# Side-chain substitutions in a nanobody against a HIT domain protein

The target was a histidine triad (HIT) domain-containing protein from the bacterial family Oxalobacteraceae, and the sequence used may be one domain of it. The site combined a helical face with a neighbouring strand and loop, mixing hydrophobic and charged side chains.

Target sequence: MASGKCVFCEILAGRLPAEVVYRDESCIALLDAFPVTRGHLLLIPHLHAQHIEELPAQTVTHLFRLGAEFSSALRKNKEIPATNLMLNNGKAANQHVPHVHLHVVPRRNGDSLWVIWRFFTRFFNPLSYLGRKRRMARDAAYVRNLLDGVRAN

Starting nanobody sequence: QVQLVESGGGLVQTGGSLRLSCAASGRTDIIRGMGWFRQAPGKEREFVSSIRLKSGTTFYANSVKGRFTISRDNAKNTVYLQMNSLKAEDTAVYYCAARLFNFSDVSDRGFYAYWGQGTQVTVSS

Predicted structure:
């Protein structure tokens, strides 16, 4: 059930481009266009709901199981010892798109000041718009390689 | 997108063998794993077997270990399920499924993005 005003619904319908790195029956994963860190992913249910409590319980469960699997896959890379899993539930909590999405943010040792800076600046930095398509394509390839569970095998 | 087409189902006597095939077409470059699920009447779809396409690593449900063998032919984008020593309890519709990531949980159907329409396997005594 697509909403014409929701950017994630438009992406799900194929009417807007995005770097989709994963899909299954209930969810997709795509690259955040304004990442906090390189490889910042958004996990998004197909069902449109603004708030997490509006989703079927099995969808919420799958969304977070998917988040755990992505976190595990990313952390196999020694450069990414940690991840943030964050869900902003409501406009006051900085939900910028009114469609449930789970952030998976790769973290590096010593990146706290950079992460704090990006939280405040990522939408307002004009340099973020330069070469965004090419950077997103490169970062999508990077993320797909990080998430390949057989890369070391 | 990816399309999956199963073949090879049919009627066989207890103790017999069947070989199922699943041909993938479309954007097959994005598939990392393929496998088989089955659904008997009145029951939920259950995991049977899967294979990681690049490494060839295989996984089996306990109920089919030693009797079923999954294999792949990457040149043909096809996986096979050799089913030997068939029992009446193996009667089900068998579905081919594809996943885009080789996550640790191979048995959860929720991590499979594409599904075939299924092929009936009936084991009679």
């Amino acid at each position: 059930m697509a909403s014409g005003k929701c950017v994630f619904c438009e992406i799900l319908a194929g009417r807007l481009p995005a770097e989709v790195v994963y899909r299954d029956e209930s969810c997709i994963a795509l690259l955040d266009a304004f990442p906090v860190t390189r490889g910042h992913l958004l996990l998004i249910p197909h069902l449109h709901a603004q708030h997490i409590e509006e989703l079927p319980a099995q969808t919420v469960t799958h969304l977070f199981r998917l988040g755990a699997e992505f976190s595990s896959a990313l952390r196999k890379n020694k450069e990414i010892p940690a991840t943030n899993l964050m869900l902003n539930n409501g406009k006051a909590a900085n939900q910028h798109v009114p469609h449930v999405h789970l952030h998976v943010v790769p973290r590096r040792n010593g990146d706290s000041l950079w992460v704090i800076w990006r939280f405040f600046t990522r939408f307002f930095n004009p340099l973020s718009y330069l070469g965004r398509k090419r950077r997103m394509a490169r970062d999508a390839a990077y993320v797909r390689n990080l998430l390949d569970g057989v890369r070391a095998n | 997108q990816v399309q999956l087409v199963e073949s090879g189902g049919g009627l066989v006597q207890t103790g017999g063998s069947l070989r199922l095939s699943c041909a993938a077409s479309g954007r097959t470059d994005i598939i990392r794993g393929m496998g088989w699920f089955r659904q008997a009447p009145g029951k939920e779809r259950e995991f049977v077997s899967s294979i990681r396409l690049k490494s060839g690593t295989t996984f089996y449900a306990n109920s089919v270990k030693g009797r079923f063998t999954i294999s792949r032919d990457n040149a043909k984008n096809t996986v096979y399920l050799q089913m030997n020593s068939l029992k009446a309890e193996d009667t089900a519709v068998y579905y081919c499924a594809a996943r885009l990531f080789n996550f640790s949980d191979v048995s959860d159907r929720g991590f499979y993005a594409y599904w075939g329409q299924g092929t009936q396997v009936t084991v009679s005594s």

Residues were numbered sequentially along each chain, without an antibody numbering scheme. The starting nanobody bound in the model mainly through its third complementarity-determining loop, CDR3, which spanned target residues from Val21 to Glu25 and from His62 to Phe70. Each mutant was made from the best design so far, called the incumbent, and compared with it. Every effect reported here rests on a computed assessment of a predicted structure; nothing was measured.

## Glycine 110 to asparagine

Gly110, in the nanobody's CDR3, made a backbone hydrogen bond to target His62. Changing it to asparagine gave a mutant that ranked worse and could not be placed reliably on the target. A short polar side chain may have offered too little to repay the loss of glycine's flexibility.

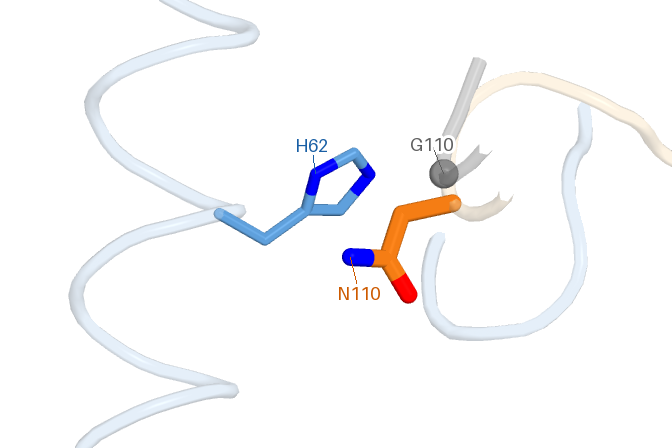
Glycine 110 to asparagine beside target His62, with the old side chain gray, the new one orange and target residues blue. Throughout, dashed lines are the polar contacts of just the one model drawn; the text counts only contacts that most of the models share.

## Glycine 110 to threonine

The same glycine, whose backbone bonded to target His62, was changed to threonine. This mutant was predicted to bind more weakly, and its position on the target was uncertain. Threonine branches at its beta carbon, so bulk close to the backbone may have strained the loop.

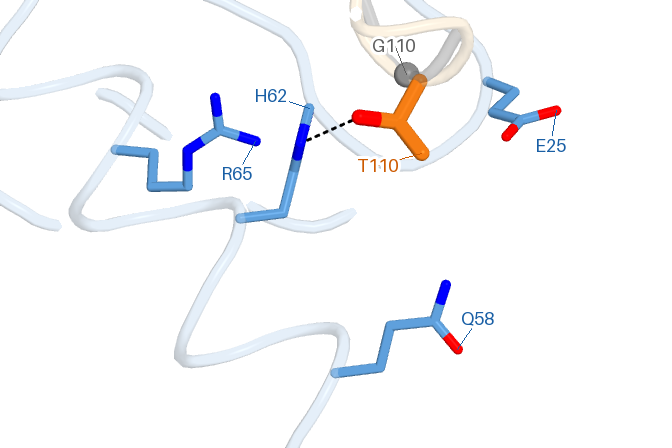
Glycine 110 to threonine, with target Glu25, Gln58, His62 and Arg65.

## Aspartate 105 to glutamate and glycine 110 to isoleucine

Nanobody Asp105, which formed a salt bridge with target Arg65, became glutamate, while Gly110, at target His62, became isoleucine. The double mutant ranked worse, with no dependable binding geometry. Isoleucine shares threonine's beta branch and glutamate lengthens the acid by one carbon, but neither substitution could be blamed separately.

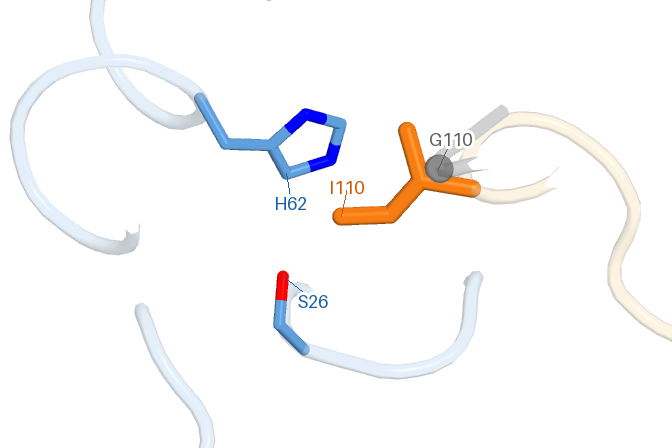
Glycine 110 to isoleucine, with target Ser26 and His62.

## Phenylalanine 111 to glutamine

Phe111 of CDR3 rested against His62, Arg65 and Leu66 on the target helix. With glutamine in its place, predicted binding was weaker and the complex was poorly defined. A flexible polar amide was probably a poor replacement for a flat, nonpolar ring on this surface.

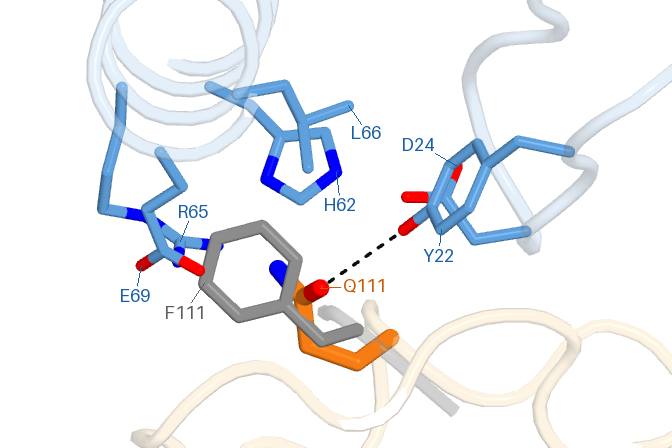
Phenylalanine 111 to glutamine, with target Tyr22, Asp24, His62, Arg65, Leu66 and Glu69.

## Serine 104 to tyrosine

Ser104 of CDR3 hydrogen-bonded to target Glu69 through both its backbone and its side chain. The tyrosine mutant ranked below the incumbent and yielded no trustworthy model of the complex. Tyrosine keeps a hydroxyl, but probably held it too far out to reproduce serine's close bond to the carboxylate.

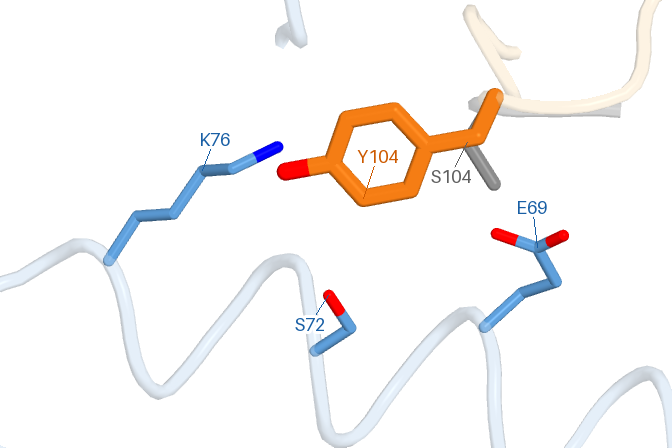
Serine 104 to tyrosine, laid onto the earlier design's pose, with target Glu69, Ser72 and Lys76.

## Phenylalanine 111 to leucine

Leucine was substituted for nanobody Phe111, the ring lying on target His62, Arg65 and Leu66. The mutant ranked worse, and its docking was unresolved. Taken with the glutamine result, this suggested that hydrophobicity alone was insufficient and that the ring's breadth or flatness mattered.

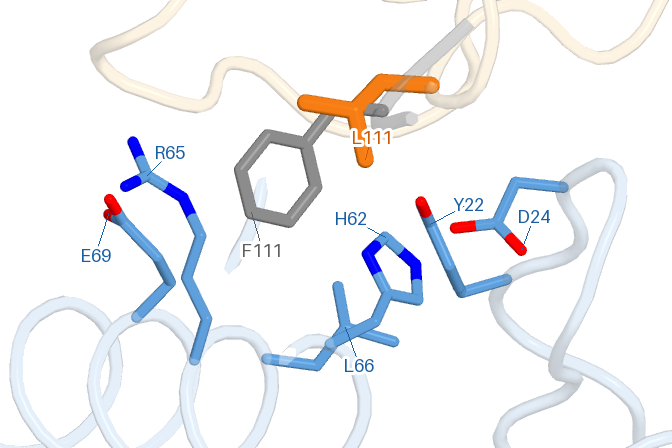
Phenylalanine 111 to leucine, with target Tyr22, Asp24, His62, Arg65, Leu66 and Glu69.

## Leucine 100 to alanine

Leu100 of CDR3, which only grazed target Arg23, was shortened to alanine. Weaker binding was predicted, without a reliable placement. So slight a contact did not explain the result, although a longer side chain may have helped support the loop.

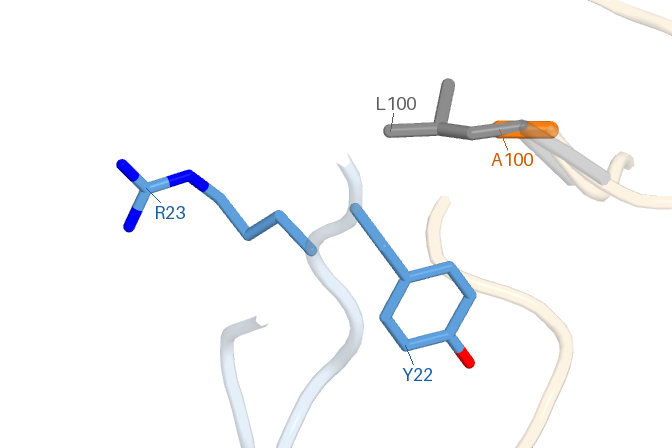
Leucine 100 to alanine, with target Tyr22 and Arg23.

## Arginine 52 to glutamate and alanine 113 to histidine

Arg52, in the nanobody's CDR2, brushed target Asn153 and was changed to glutamate. Ala113, in CDR3, lay against target Arg23 and was changed to histidine. Together they ranked worse and left the binding mode in doubt. The charge reversal, the added bulk or both could have been responsible.

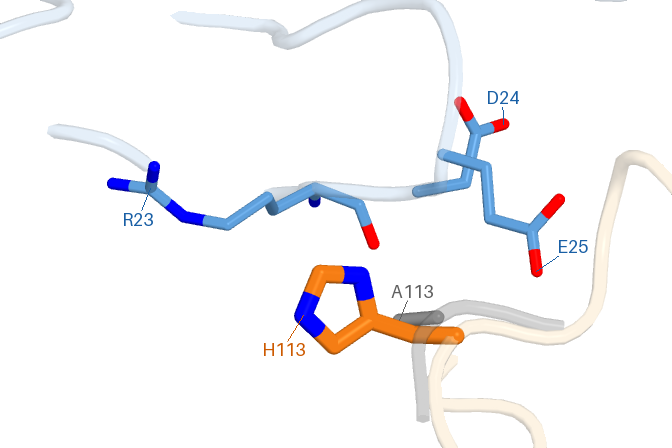
Alanine 113 to histidine, with target Arg23, Asp24 and Glu25.

## Glycine 110 to tyrosine

Nanobody Gly110, with its backbone bond to target His62, was changed to tyrosine. The mutant ranked far better and became the incumbent.

Tyr110 kept that bond and packed against target Glu25, Ser26, Gln58 and His62. The backbones of nanobody Tyr110 and Tyr112 both hydrogen-bonded to the backbone of target Glu25, and nanobody Arg109 gained a salt bridge to its side chain. Glycine was therefore dispensable. Tyrosine probably succeeded by reaching uncovered surface with a broad side chain, without the beta branch of threonine or isoleucine.

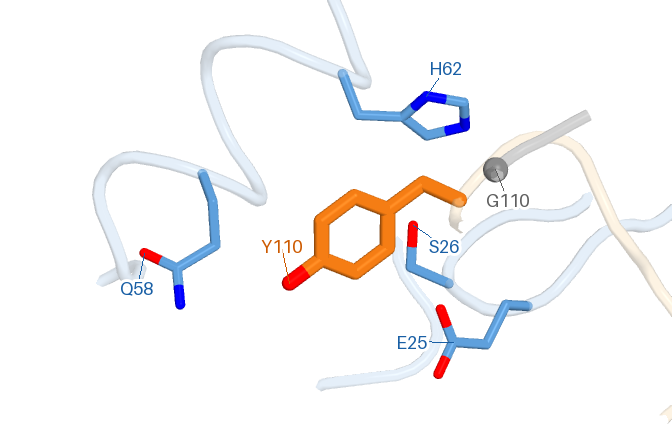
Glycine 110 to tyrosine, with target Glu25, Ser26, Gln58 and His62.

## Phenylalanine 101 to isoleucine and tyrosine 112 to histidine

In the new incumbent, CDR3 residue Phe101 sat among target Tyr22, Phe70, Leu147, Val150 and Arg151, while Tyr112 bonded to the backbone of target Glu25. They were changed to isoleucine and histidine, respectively. The pair ranked far worse, and no credible complex emerged. This mutant alone could not show which substitution was costly.

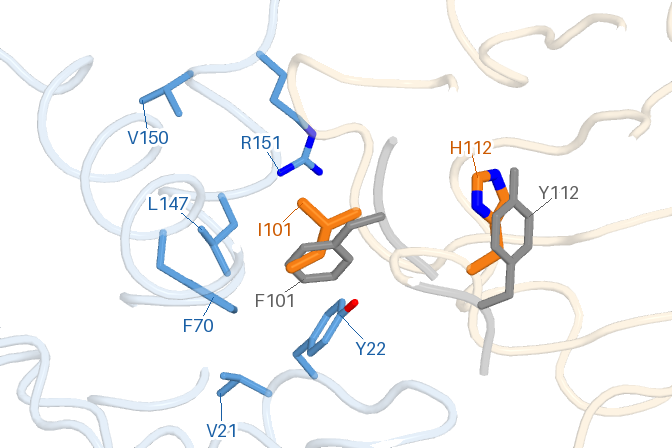
Phenylalanine 101 to isoleucine with tyrosine 112 to histidine, showing target Val21, Tyr22, Phe70, Leu147, Val150 and Arg151.

## Phenylalanine 101 to isoleucine

Isoleucine alone replaced nanobody Phe101, in the largely hydrophobic patch around target Tyr22, Phe70 and Leu147. This mutant was also predicted to bind far more weakly, with an uncertain orientation. The substitution was thus enough to account for the preceding loss, leaving histidine's effect unknown. The smaller, branched side chain probably could not match the ring's fit against two aromatic neighbours.

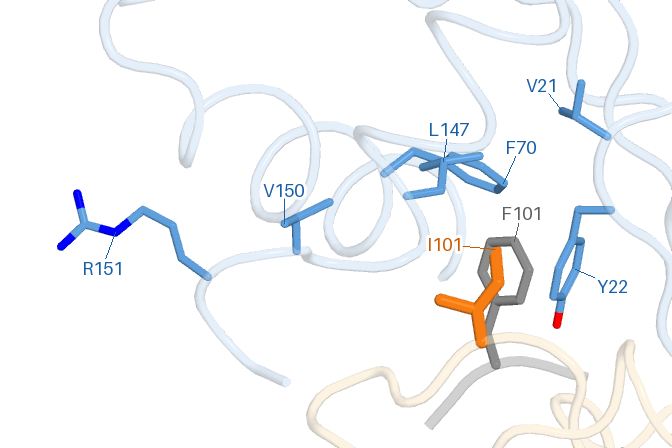
Phenylalanine 101 to isoleucine, with target Val21, Tyr22, Phe70, Leu147, Val150 and Arg151.

## Phenylalanine 111 to serine

Nanobody Phe111, by now touching target Glu69 as well as His62, Arg65 and Leu66, was changed to serine. The mutant ranked far worse and lacked a well-defined position. Like glutamine and leucine, serine presumably failed to cover the helical surface that the ring had occupied.

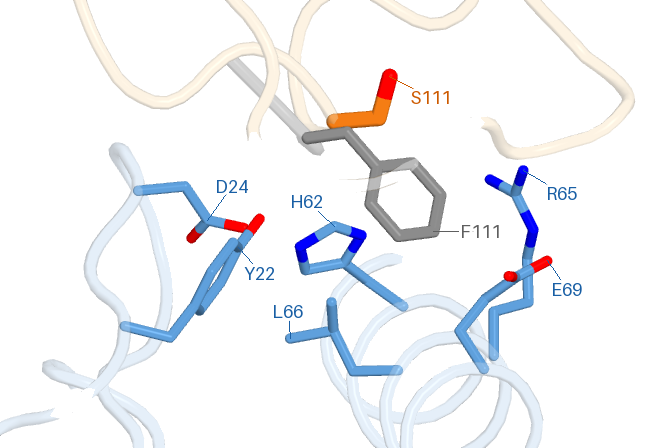
Phenylalanine 111 to serine, with target Tyr22, Asp24, His62, Arg65, Leu66 and Glu69.

## Leucine 100 to glutamate and phenylalanine 103 to proline

Leu100 of CDR3, now packed against target Arg23, became glutamate. Phe103 of the same loop, in contact with target Tyr22, Leu66, Glu69, Phe70 and Val150, became proline. The double mutant was predicted to bind more tightly, and both substitutions were carried forward.

Glu100 kept the packing on target Arg23 and added a salt bridge and a hydrogen bond to its backbone. Pro103 touched only target Glu69, but nanobody Phe101 gained contacts with Glu69 and Ala73 while leaving Arg151, and nanobody Arg32 came to rest on target Asp148. Backbone hydrogen bonds from nanobody Asp105 to target Glu69 and from Tyr110 to target Glu25 disappeared. Glutamate may have supplied a complementary charge with the reach that alanine lacked, and proline may have stiffened the loop, but their contributions were not separated.

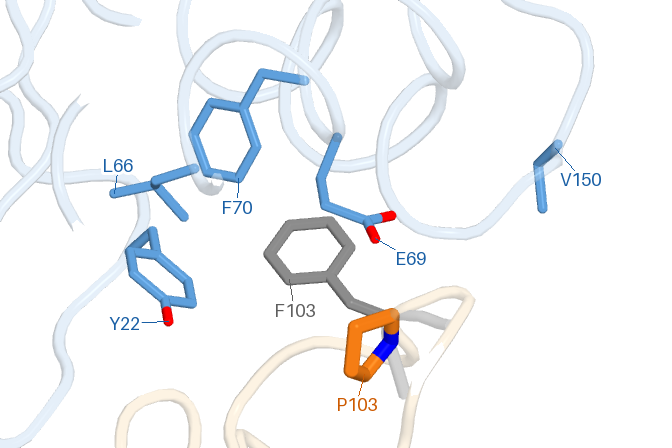
Phenylalanine 103 to proline, with target Tyr22, Leu66, Glu69, Phe70 and Val150.

## Tyrosine 112 to valine

Tyr112 of CDR3 had retained only a marginal contact with target Glu25. Its substitution by valine ranked better, making this mutant the incumbent.

Val112 merely skimmed target Asp24 and Glu25. Trp115, in the nanobody framework, regained a hydrogen bond to Glu25 seen in the starting design. Meanwhile, nanobody Asp105 lost its salt bridge to target Arg65, Asp108 lost its packing on that arginine, and Ala113 drew back from target Asp24. These contacts did not clearly explain the gain; the smaller residue may have let the loop settle differently.

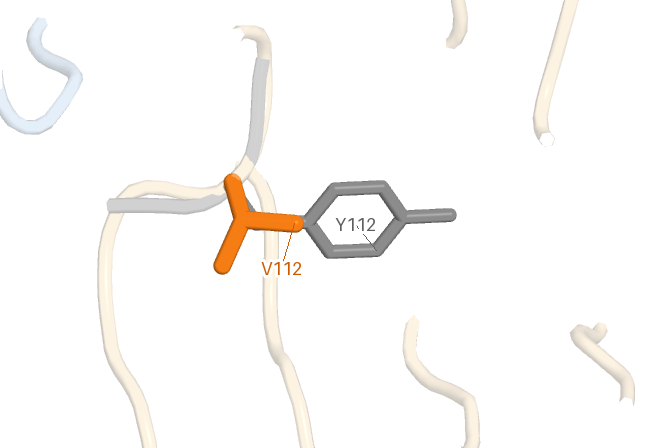
Tyrosine 112 to valine, with no target residue close enough to be drawn.

## Alanine 113 to tyrosine

Ala113 of CDR3, lightly touching target Arg23, Asp24 and Glu25, was enlarged to tyrosine. The mutant ranked worse, so alanine stayed. Tyr113 packed against Arg23 and Asp24, and nanobody Glu100 recovered a salt bridge to Arg23 that had lapsed in the incumbent. Added contacts thus did not guarantee a better rank. A large ring may have been awkward here, which would also fit the earlier histidine-containing double mutant.

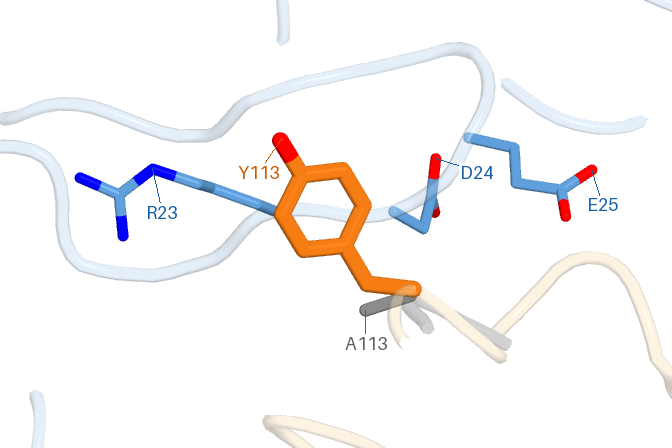
Alanine 113 to tyrosine, with target Arg23, Asp24 and Glu25.

## Tyrosine 110 to leucine

Nanobody Tyr110, which lay against target Gln58 and His62 and kept its backbone bond to His62, was changed to leucine. The two designs ranked about the same, and tyrosine was retained. Leu110 preserved all these contacts, so neither an aromatic ring nor a hydroxyl appeared necessary in this background. Both residues provide nonpolar bulk without a beta branch, a combination that asparagine, threonine and isoleucine lack.

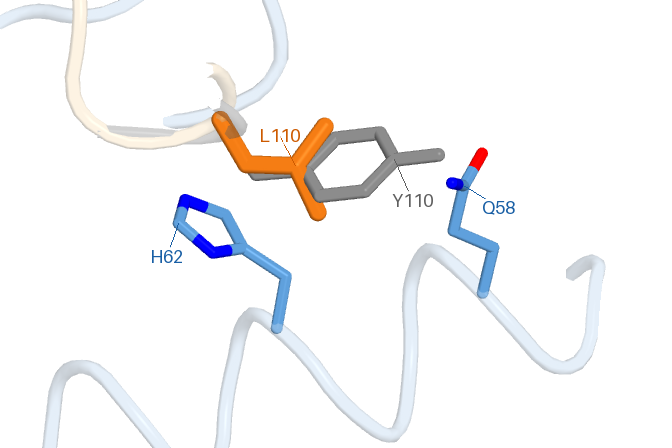
Tyrosine 110 to leucine, with target Gln58 and His62.

## Arginine 32 to serine

Arg32, in the nanobody's CDR1, packed against target Asp148 and formed a salt bridge with it. The serine mutant was predicted to bind far more weakly and was not kept. Ser32 still hydrogen-bonded to Asp148, but a short neutral side chain apparently could not replace arginine's charge and packing.

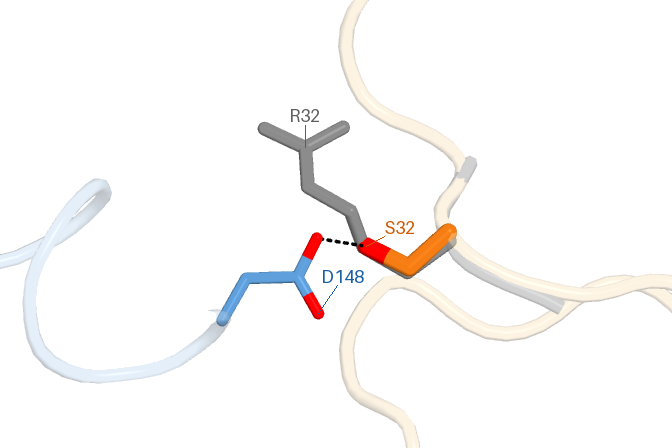
Arginine 32 to serine, with target Asp148.

## The resulting design and the target's preferences

The best design overall carried leucine 100 to glutamate, phenylalanine 103 to proline, glycine 110 to tyrosine and tyrosine 112 to valine. It ranked far better than the starting nanobody, and its interface was predicted with confidence.

Final nanobody sequence: QVQLVESGGGLVQTGGSLRLSCAASGRTDIIRGMGWFRQAPGKEREFVSSIRLKSGTTFYANSVKGRFTISRDNAKNTVYLQMNSLKAEDTAVYYCAAREFNPSDVSDRYFVAYWGQGTQVTVSS

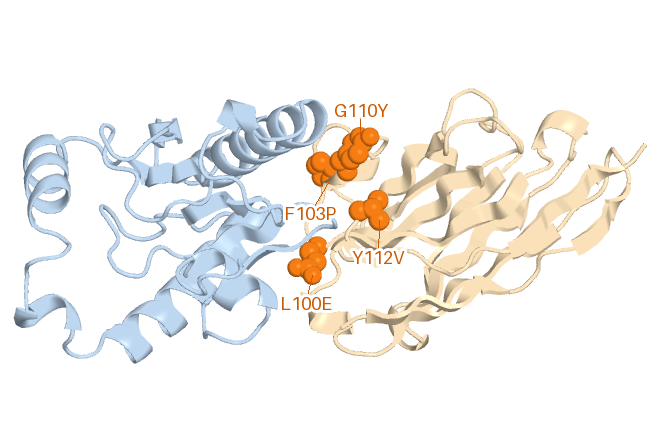
The final complex, with the target pale blue, the nanobody pale orange and side chains that differ from the start as orange spheres.

The predictions favored two aromatic anchors in CDR3: Phe101 against target Tyr22, Glu69, Phe70, Ala73 and Leu147, and Phe111 against target His62, Arg65, Leu66 and Glu69. Between target Gln58 and His62, they favored nonpolar bulk without a beta branch at nanobody position 110, where tyrosine and leucine served about equally.

Around this core, the favored polar pairings were nanobody Arg32 with target Asp148 and the small Ser104 with target Glu69. Glu100, beside target Arg23, and Pro103 were supported only as a pair. Framework Trp115 bonded to target Glu25 but was never varied. Compact side chains were preferred at nanobody positions 112 and 113.

The predictions argued against replacing either aromatic anchor with a smaller or polar residue, shortening Arg32 to serine, trimming position 100 to alanine, placing asparagine or threonine at 110, and putting a large ring at 104 or 113.